# Minibinder substitutions against pre-mRNA-splicing factor CEF1

Target, pre-mRNA-splicing factor CEF1: MRVDNVVQNTEDEVLKAAIAKYGKNQWARISSLLVRKTPKQCKARWYEWLDPSIKKTEWSKTEDEKLLHLAKLMPTQWRTIAPIVGRTATQCLERYQKLLDEAEAKENEELGLAGPGDEAGPSADDVRRLRPGGDRP

Starting binder: PSVFSKLNSLAKEFIKINKPKVAKLIKEFDIDEKEIEKLIEKYSDIAEKEFKKILKENGVSSKKSKLLLKLFKRRLKRRLQAVFFLALQ

Folding the sequences together gives this model.
Amino acid sequence: MRVDNVVQNTEDEVLKAAIAKYGKNQWARISSLLVRKTPKQCKARWYEWLDPSIKKTEWSKTEDEKLLHLAKLMPTQWRTIAPIVGRTATQCLERYQKLLDEAEAKENEELGLAGPGDEAGPSADDVRRLRPGGDRP
Amino acid sequence: PSVFSKLNSLAKEFIKINKPKVAKLIKEFDIDEKEIEKLIEKYSDIAEKEFKKILKENGVSSKKSKLLLKLFKRRLKRRLQAVFFLALQ
Repeated sequence: MRVDNVVQNTEDEVLKAAIAKYGKNQWARISSLLVRKTPKQCKARWYEWLDPSIKKTEWSKTEDEKLLHLAKLMPTQWRTIAPIVGRTATQCLERYQKLLDEAEAKENEELGLAGPGDEAGPSADDVRRLRPGGDRP
Repeated sequence: PSVFSKLNSLAKEFIKINKPKVAKLIKEFDIDEKEIEKLIEKYSDIAEKEFKKILKENGVSSKKSKLLLKLFKRRLKRRLQAVFFLALQ
């Protein structure tokens, strides 16, 4: 038995019980029952994973086609797309990213680009160059 | 690793590194859609400079470099738009 697994399940059960007792409008009180979660993290955990209405099954072809269609029709509007597809906004983004990976891999093959198996990461210097200066605002 | 693999890895790491930073900014400062588009352009320009450096360092011809820059910048902007706007909701 892994300790991390046991702790995570226990926190989820405490969170579900707290939500059942206090409702979805008292996240500060709910978070006080948990060691490692802020009110925002508790709310996010419920709406992204713990709500019984959340689908956790594999994505069907129908769902993929609907997601791609809606992403073209309403670019960036994940909050609107999600309920139409029947998944959370985060699930939609993650699936969309995977579908883009597949499309880009196919495009690479059609263009004769290098294969996908060469996955050496950038050097530390390359990573440093990618970090923009200063946060806004 | 091939030039194309280097560009792919750079784009992936770029998004991974900057997603949490921008998400935090959007939430803390109530950044609107117009400001997010400015951030997408800013970050895409930064990444493009690094793509150019990789292409130059690997001796890629000017003609091929233009094609690859257009391809990778388009791909990166699409990903940044998807990722940054999720934080807005």

All structures and effects on binding described here were computed by a structure prediction model, not measured in a laboratory.

## Binder helix 3 and the target helices

The first step changed binder serine 5 to asparagine and leucine 86 to serine. Ser5, in helix 1, had no stable target contact, while Leu86, in helix 3, lay against target Trp78, Ala89 and Leu93. Predicted binding was essentially unchanged, and the starting design remained the incumbent. Asn5 found no partner and Ser86 only grazed Trp78 and Leu93, which suggested that leucine had been gaining little from this hydrophobic patch.

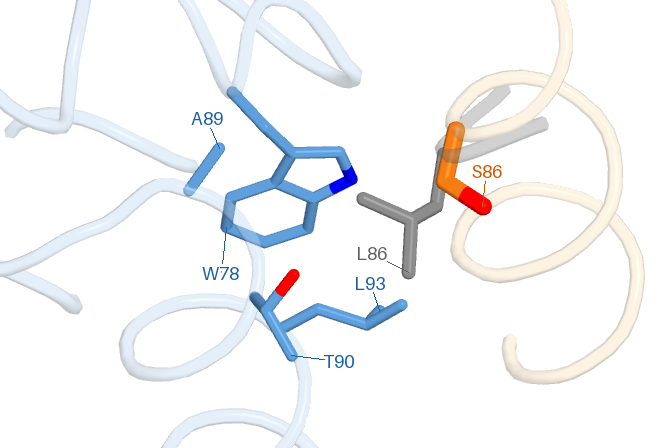
Binder leucine 86 (gray) to serine (orange), with target Trp78, Ala89, Thr90 and Leu93 in blue. The close-ups each come from a single predicted structure, whose polar contacts are dashed; the text counts only contacts that most of the models share.

Next came lysine 12 to leucine and arginine 79 to valine in the binder. Lys12 had no lasting contact, whereas Arg79 formed salt bridges with target Asp101 and Glu104, rested on Leu100 and hydrogen-bonded to the Gln97 backbone. The pair was predicted to diminish binding and was dropped. The variant could not be placed reliably, plausibly because a short, uncharged valine cannot pair with acidic side chains.

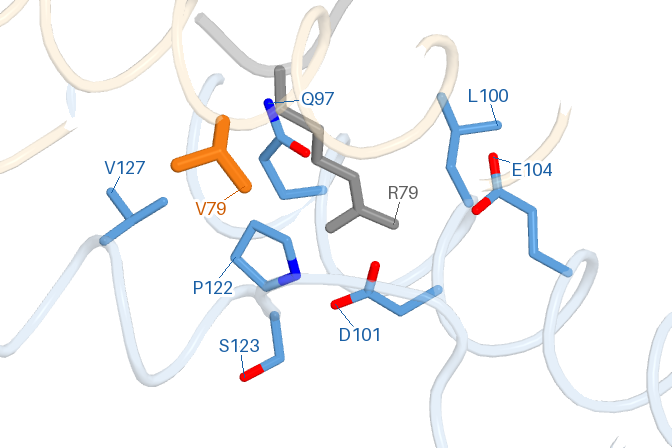
Binder arginine 79 to valine, with target residues including Gln97, Leu100, Asp101 and Glu104.

Binder proline 1 to leucine was combined with arginine 75 to tyrosine. The terminal Pro1 touched target Ala120, and Arg75, in helix 3, lay along target Glu104, formed a salt bridge with Glu107 and hydrogen-bonded to Asn108. The result was a far poorer predicted binder, so the incumbent stayed. No dependable pose emerged. Losing the arginine's polar contacts was a likely cause, although the proline may also have mattered.

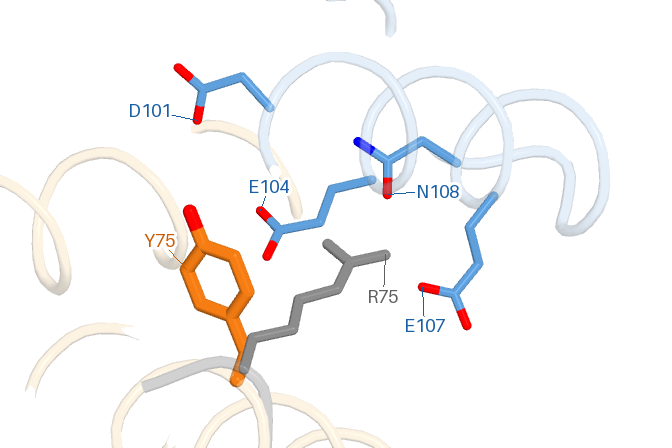
Binder arginine 75 to tyrosine, overlaid on the earlier design's pose beside target Asp101, Glu104, Glu107 and Asn108.

## The target's Leu113 loop and Trp78 patch

The following step changed binder phenylalanine 4 to glycine and glutamate 57 to lysine. Phe4, early in helix 1, leaned on target Leu113, and Glu57, in helix 2, brushed target Arg129. The modelled interface improved, and this variant became the incumbent.

In a shifted pose, the Gly4 backbone hydrogen-bonded to target Asn108 and to the Leu113 backbone, while Lys57 had no steady partner. Binder Ser2, Ile54 and Leu68 gained contacts with target Ala114, Pro122 and Leu113, respectively. Removing the ring probably let the backbones approach each other, though its effect was not separated from that of the charge reversal.

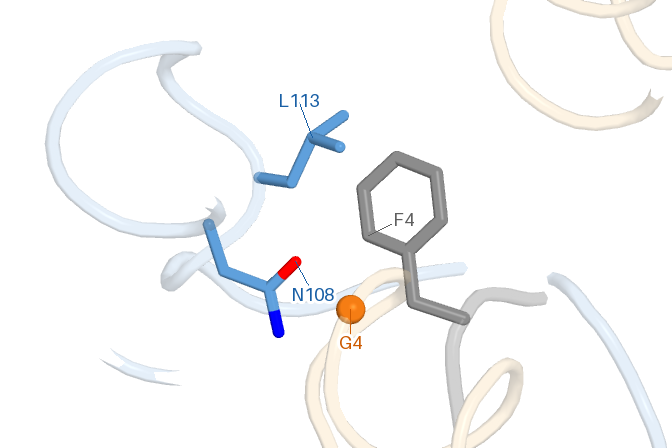
Binder phenylalanine 4 to glycine near target Asn108 and Leu113, with the old binder overlaid on the new pose.

On that design, leucine 7 to methionine was paired with leucine 86 to phenylalanine. Binder Leu7 had no stable contact, and Leu86 now touched target Trp78 and Leu93. These substitutions were predicted to boost binding, and both were carried forward. Met7 merely grazed target Asn108, but Phe86 covered Trp78, Ala89, Thr90 and Leu93, so the larger ring may have filled the patch more completely. Binder Val3 also gained a contact with target Leu113, while binder Val83 lost one with Leu93.

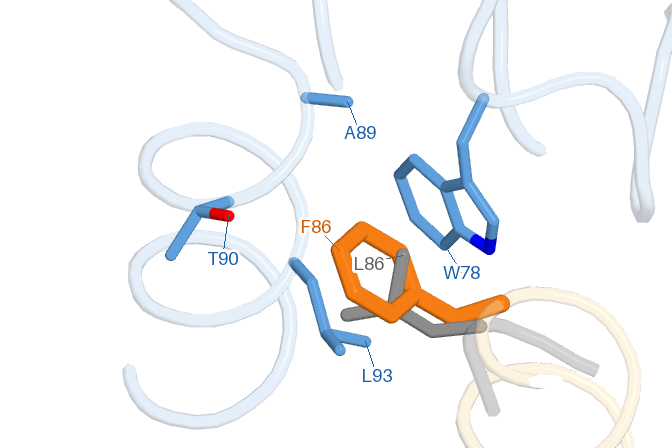
Binder leucine 86 to phenylalanine among target Trp78, Ala89, Thr90 and Leu93.

Two substitutions in binder helix 1 followed: valine 3 to leucine and phenylalanine 29 to leucine. Val3 had rested on target Leu113 and Phe29 on target Arg136. The modelled interaction stayed about as strong, and the incumbent was retained. Leu3 skimmed target Leu113, Gly115, Asp118 and Gly121, and Leu29 made no lasting contact. Neither original contact appeared essential.

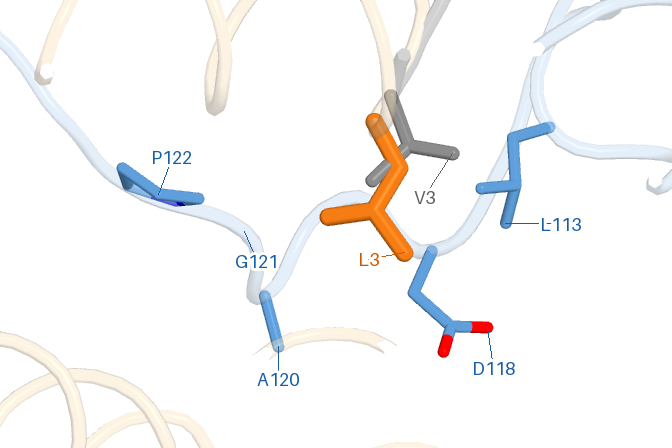
Binder valine 3 to leucine beside target Leu113, Asp118, Ala120, Gly121 and Pro122.

## The target's C-terminal stretch and Asn108

In binder helix 2, one step changed leucine 39 to alanine and phenylalanine 51 to isoleucine. Leu39 touched target Pro137, while Phe51 had no consistent target contact. The modelled interface deteriorated sharply, and neither substitution was kept. Neither new residue engaged the target, the pose moved, and binder Gln89 lost its packing against target Arg79. Smaller side chains might have disturbed the binder's own core, but the contacts alone did not explain so large a loss.

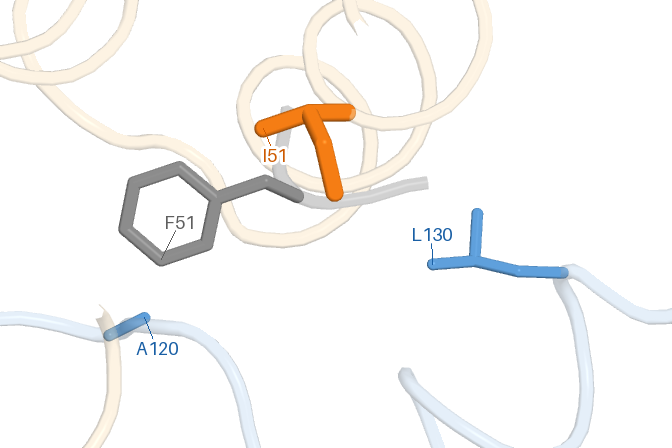
Binder phenylalanine 51 to isoleucine, with target Ala120 and Leu130.

Binder asparagine 8 to serine came with arginine 75 to asparagine. Asn8, in helix 1, lightly touched target Glu104 and Asn108, and Arg75 still held Glu104, Glu107 and Asn108. The combination was expected to hurt binding greatly and was discarded. The prediction gave no trustworthy placement. Asparagine can form hydrogen bonds, but it lacks the reach and charge that probably suited arginine to this site.

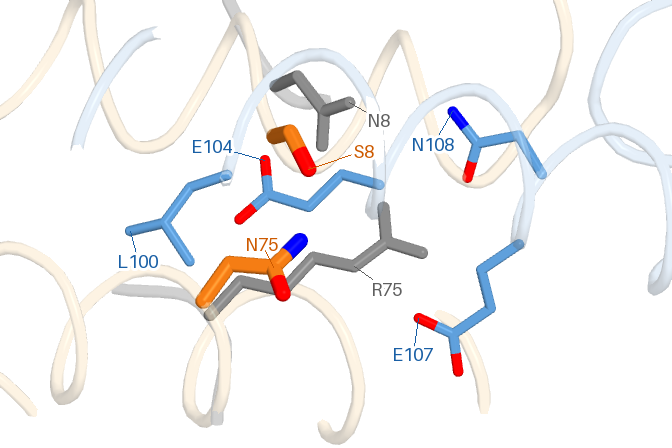
Binder arginine 75 to asparagine and asparagine 8 to serine, overlaid on the earlier design's pose with target Leu100, Glu104, Glu107 and Asn108.

The next step changed binder methionine 7 to asparagine and tyrosine 43 to tryptophan. Met7 had brushed target Asn108, and Tyr43, in helix 2, sat against target Pro132. The modelled interaction got weaker, leaving the incumbent in place. Asn7 had no steady partner, Trp43 still met Pro132, and binder Arg75 added a hydrogen bond to the target Glu104 backbone. These contacts offered no clear reason for the decline.

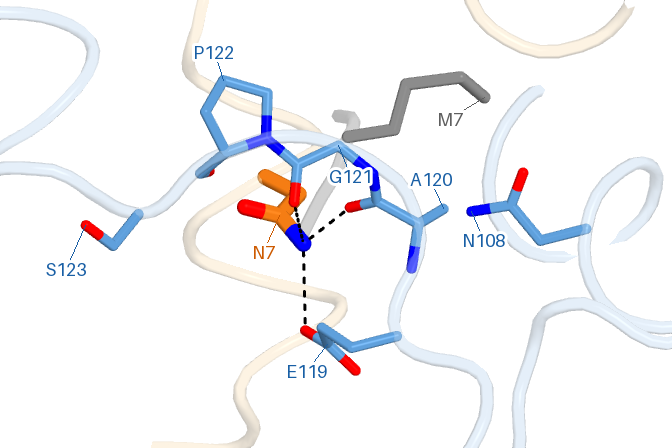
Binder methionine 7 to asparagine, with target Asn108 and the stretch from Glu119 to Ser123.

## The target loops at Thr76 and Leu113

Binder glutamine 81 to leucine and phenylalanine 85 to glycine were tried together. Both original residues lay in helix 3 against target Thr76. This produced a better predicted binder, which became the incumbent. Leu81 reached target Pro75 as well as Thr76, Gly85 only grazed Thr76 and Trp78, and binder Glu33 gained a hydrogen bond to target Gln77. Leucine may have suited the nonpolar proline ring, and removing the phenylalanine may have made room for the loop, but neither effect was isolated.

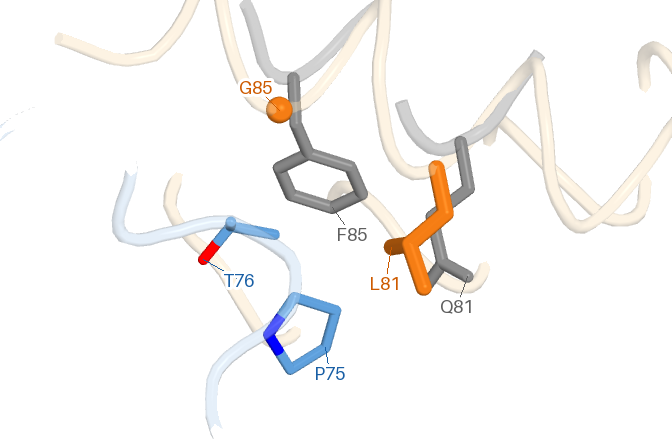
Binder glutamine 81 to leucine and phenylalanine 85 to glycine, beside target Pro75 and Thr76.

Another step changed binder glycine 4 to leucine and glycine 85 back to phenylalanine. Gly4 shared a backbone hydrogen bond with target Leu113, and Gly85 had faint contact with target Thr76 and Trp78. The pair was predicted to diminish binding, so both glycines stayed.

Leu4 lay against target Asn108 and Leu113 without the backbone bond, and Phe85 returned to Thr76. Binder Gln89 gained hydrogen bonds to target Trp78 and Arg79, but binder Ser2 and Glu33 lost theirs to target Leu113 and Gln77. Together with the earlier steps, this suggested that bulk at one or both positions obstructed close polar contacts.

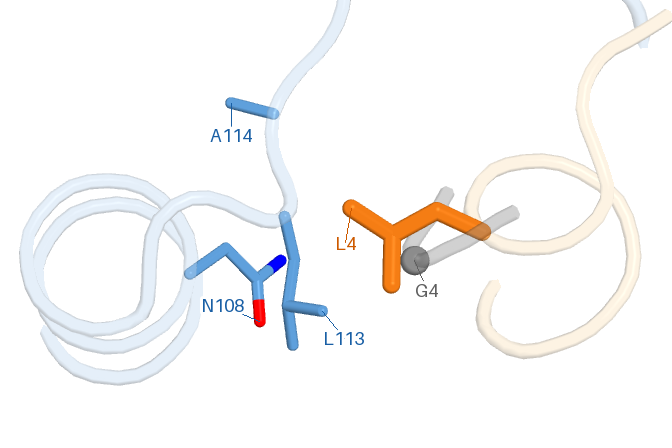
Binder glycine 4 to leucine, with target Asn108, Leu113 and Ala114.

## The target surface from Thr90 to Asn108

Binder glutamate 33 to isoleucine was paired with arginine 79 to asparagine. Glu33, in helix 2, hydrogen-bonded to target Thr76 and Gln77, while binder Arg79 rested on target Leu100 and bridged to Asp101 and Glu104. The modelled interface deteriorated, and the variant was set aside. Ile33 touched Thr76, and Asn79 made only a hydrogen bond to Glu104. The lost polar contacts probably outweighed a new bond from the binder Gln89 backbone to target Arg79.

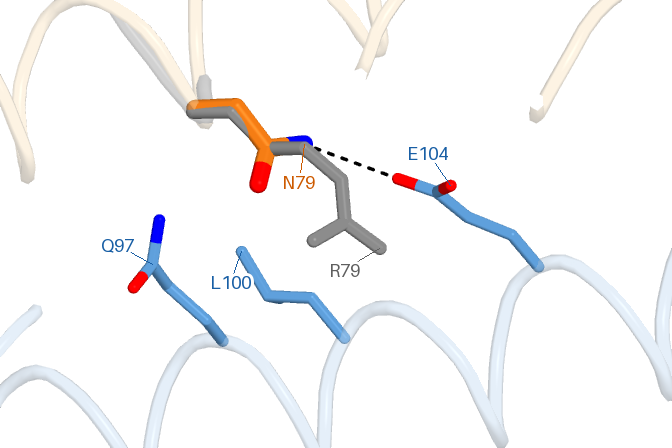
Binder arginine 79 to asparagine near target Gln97, Leu100 and Glu104, with the old binder overlaid on the new pose.

Then came glutamate 13 to methionine and arginine 75 to glycine in the binder. Glu13, in helix 1, touched target Val127, and Arg75 engaged target Glu104, Glu107 and Asn108. The substitutions were expected to hurt and were not adopted. Met13 kept the Val127 contact, whereas Gly75 scarcely reached Glu104. Binder Arg78 picked up a salt bridge to Glu104, and the Gln89 backbone bonded to target Arg79, but these apparently could not replace the missing side chain.

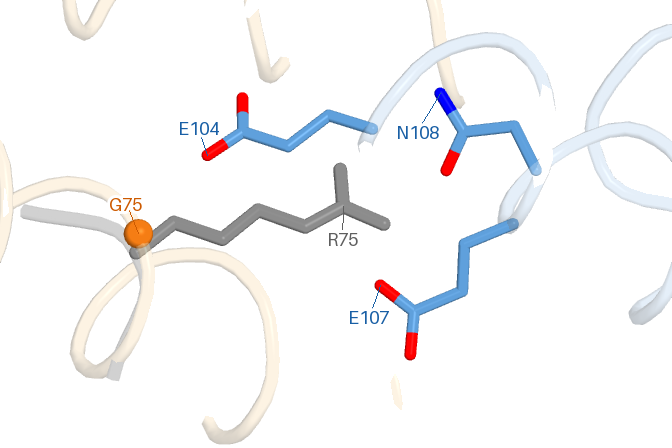
Binder arginine 75 to glycine, opposite target Glu104, Glu107 and Asn108.

Binder arginine 79 to asparagine was tried again, now with phenylalanine 86 to arginine. Arg79 had contacted target Leu100, Asp101 and Glu104, and Phe86 had covered target Trp78, Ala89, Thr90 and Leu93. The modelled interaction got much weaker, and the incumbent stood.

Asn79 again exchanged salt bridges for a hydrogen bond to Glu104. Arg86 touched Trp78 and Leu93 and hydrogen-bonded to Thr90, but brought its positive charge near the target's own Arg79. The loss exceeded that of the earlier Asn79 variant, hinting that a cation suited this largely hydrophobic patch poorly.

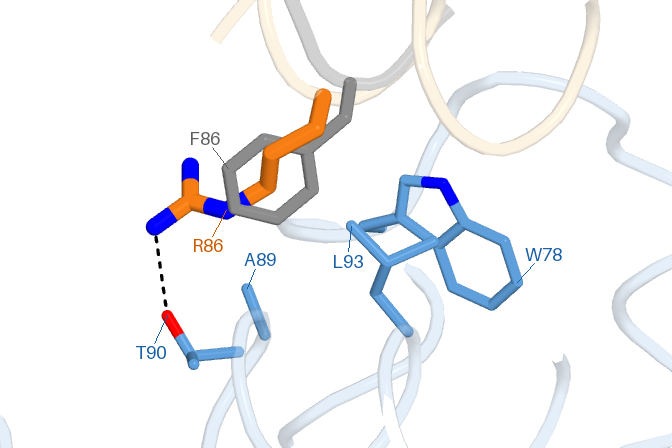
Binder phenylalanine 86 to arginine, with target Trp78, Ala89, Thr90 and Leu93.

Binder glutamate 50 to aspartate accompanied arginine 75 to methionine. Glu50, in helix 2, lay against target Leu130, and Arg75 had its usual contacts with target Glu104, Glu107 and Asn108. The variant was a poorer predicted binder and was not kept. Asp50 retained Leu130 and added a salt bridge and a hydrogen bond to target Arg131, although binder Lys53 now sat close to that like charge. Met75 preserved only the packing on Glu104, suggesting that a long side chain without arginine's charged tip was insufficient.

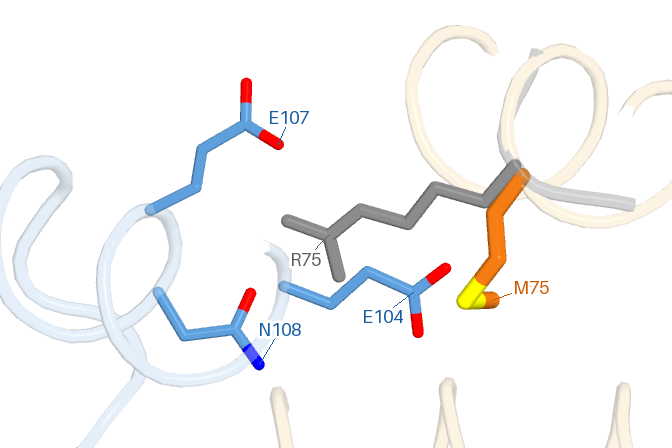
Binder arginine 75 to methionine beside target Glu104, Glu107 and Asn108.

Binder lysine 6 to leucine was combined with arginine 75 to tyrosine. Lys6, in helix 1, rested on target Gly121 and Pro122, while Arg75 spanned target Glu104, Glu107 and Asn108. This step was predicted to diminish binding, and the incumbent remained. Leu6 kept only Pro122 and Tyr75 only Glu104. As with the other replacements of Arg75, the missing salt bridge and hydrogen bond were a likely cause.

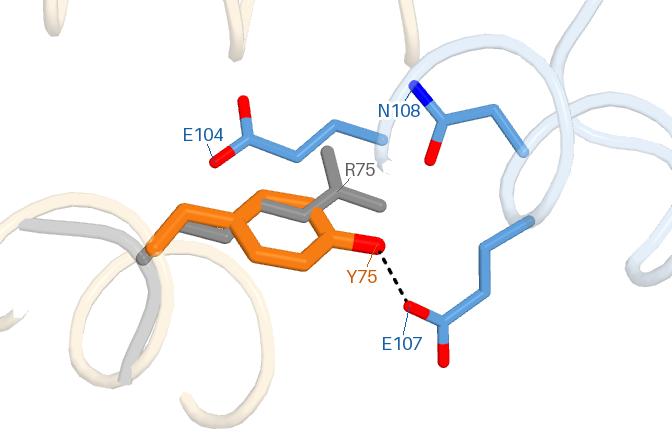
Binder arginine 75 to tyrosine, with target Glu104, Glu107 and Asn108.

## The whole interface

The best design overall: PSVGSKMNSLAKEFIKINKPKVAKLIKEFDIDEKEIEKLIEKYSDIAEKEFKKILKKNGVSSKKSKLLLKLFKRRLKRRLLAVFGFALQ

It carried phenylalanine 4 to glycine, leucine 7 to methionine, glutamate 57 to lysine, glutamine 81 to leucine, phenylalanine 85 to glycine and leucine 86 to phenylalanine. It was a far better predicted binder than the starting design, and its interface was modelled with confidence. Some substitutions may simply have travelled with a helpful partner: Lys57, for example, ended up near the like charge of target Arg129.

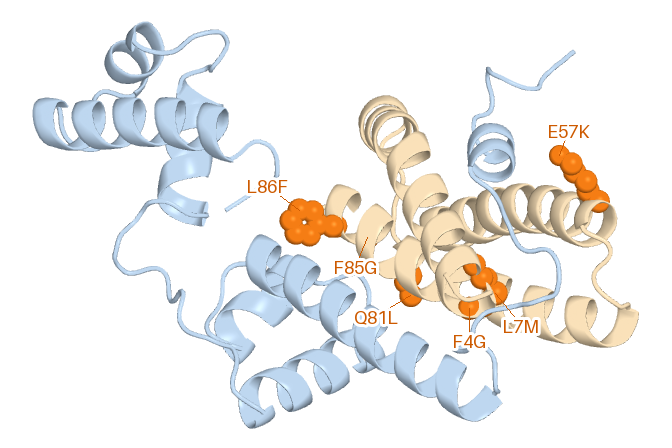
The whole final complex, with the target in pale blue, the binder in pale orange and side chains that differ from the start as orange spheres.

The predictions favored long, positively charged side chains facing the target's acidic helix, with binder Arg75 meeting Glu107 and Asn108, and binder Arg79 meeting Asp101 and Glu104. Every variant lacking either arginine fared worse, although each also carried a second substitution. They also favored designs with an aromatic ring at binder position 86, over target Trp78 and Leu93, and leucine at 81, beside target Pro75 and Thr76. At binder positions 4 and 85, glycine appeared to let the target loops approach and form hydrogen bonds. Binder Leu10, Phe14 and Ile54 supplied nonpolar contacts along target Pro122 to Leu130, but were never varied.

On this evidence, the changes to avoid were neutral residues at binder positions 75 and 79, a positive charge at 86, bulk at 4 and 85, and shrinking Leu39 and Phe51 together.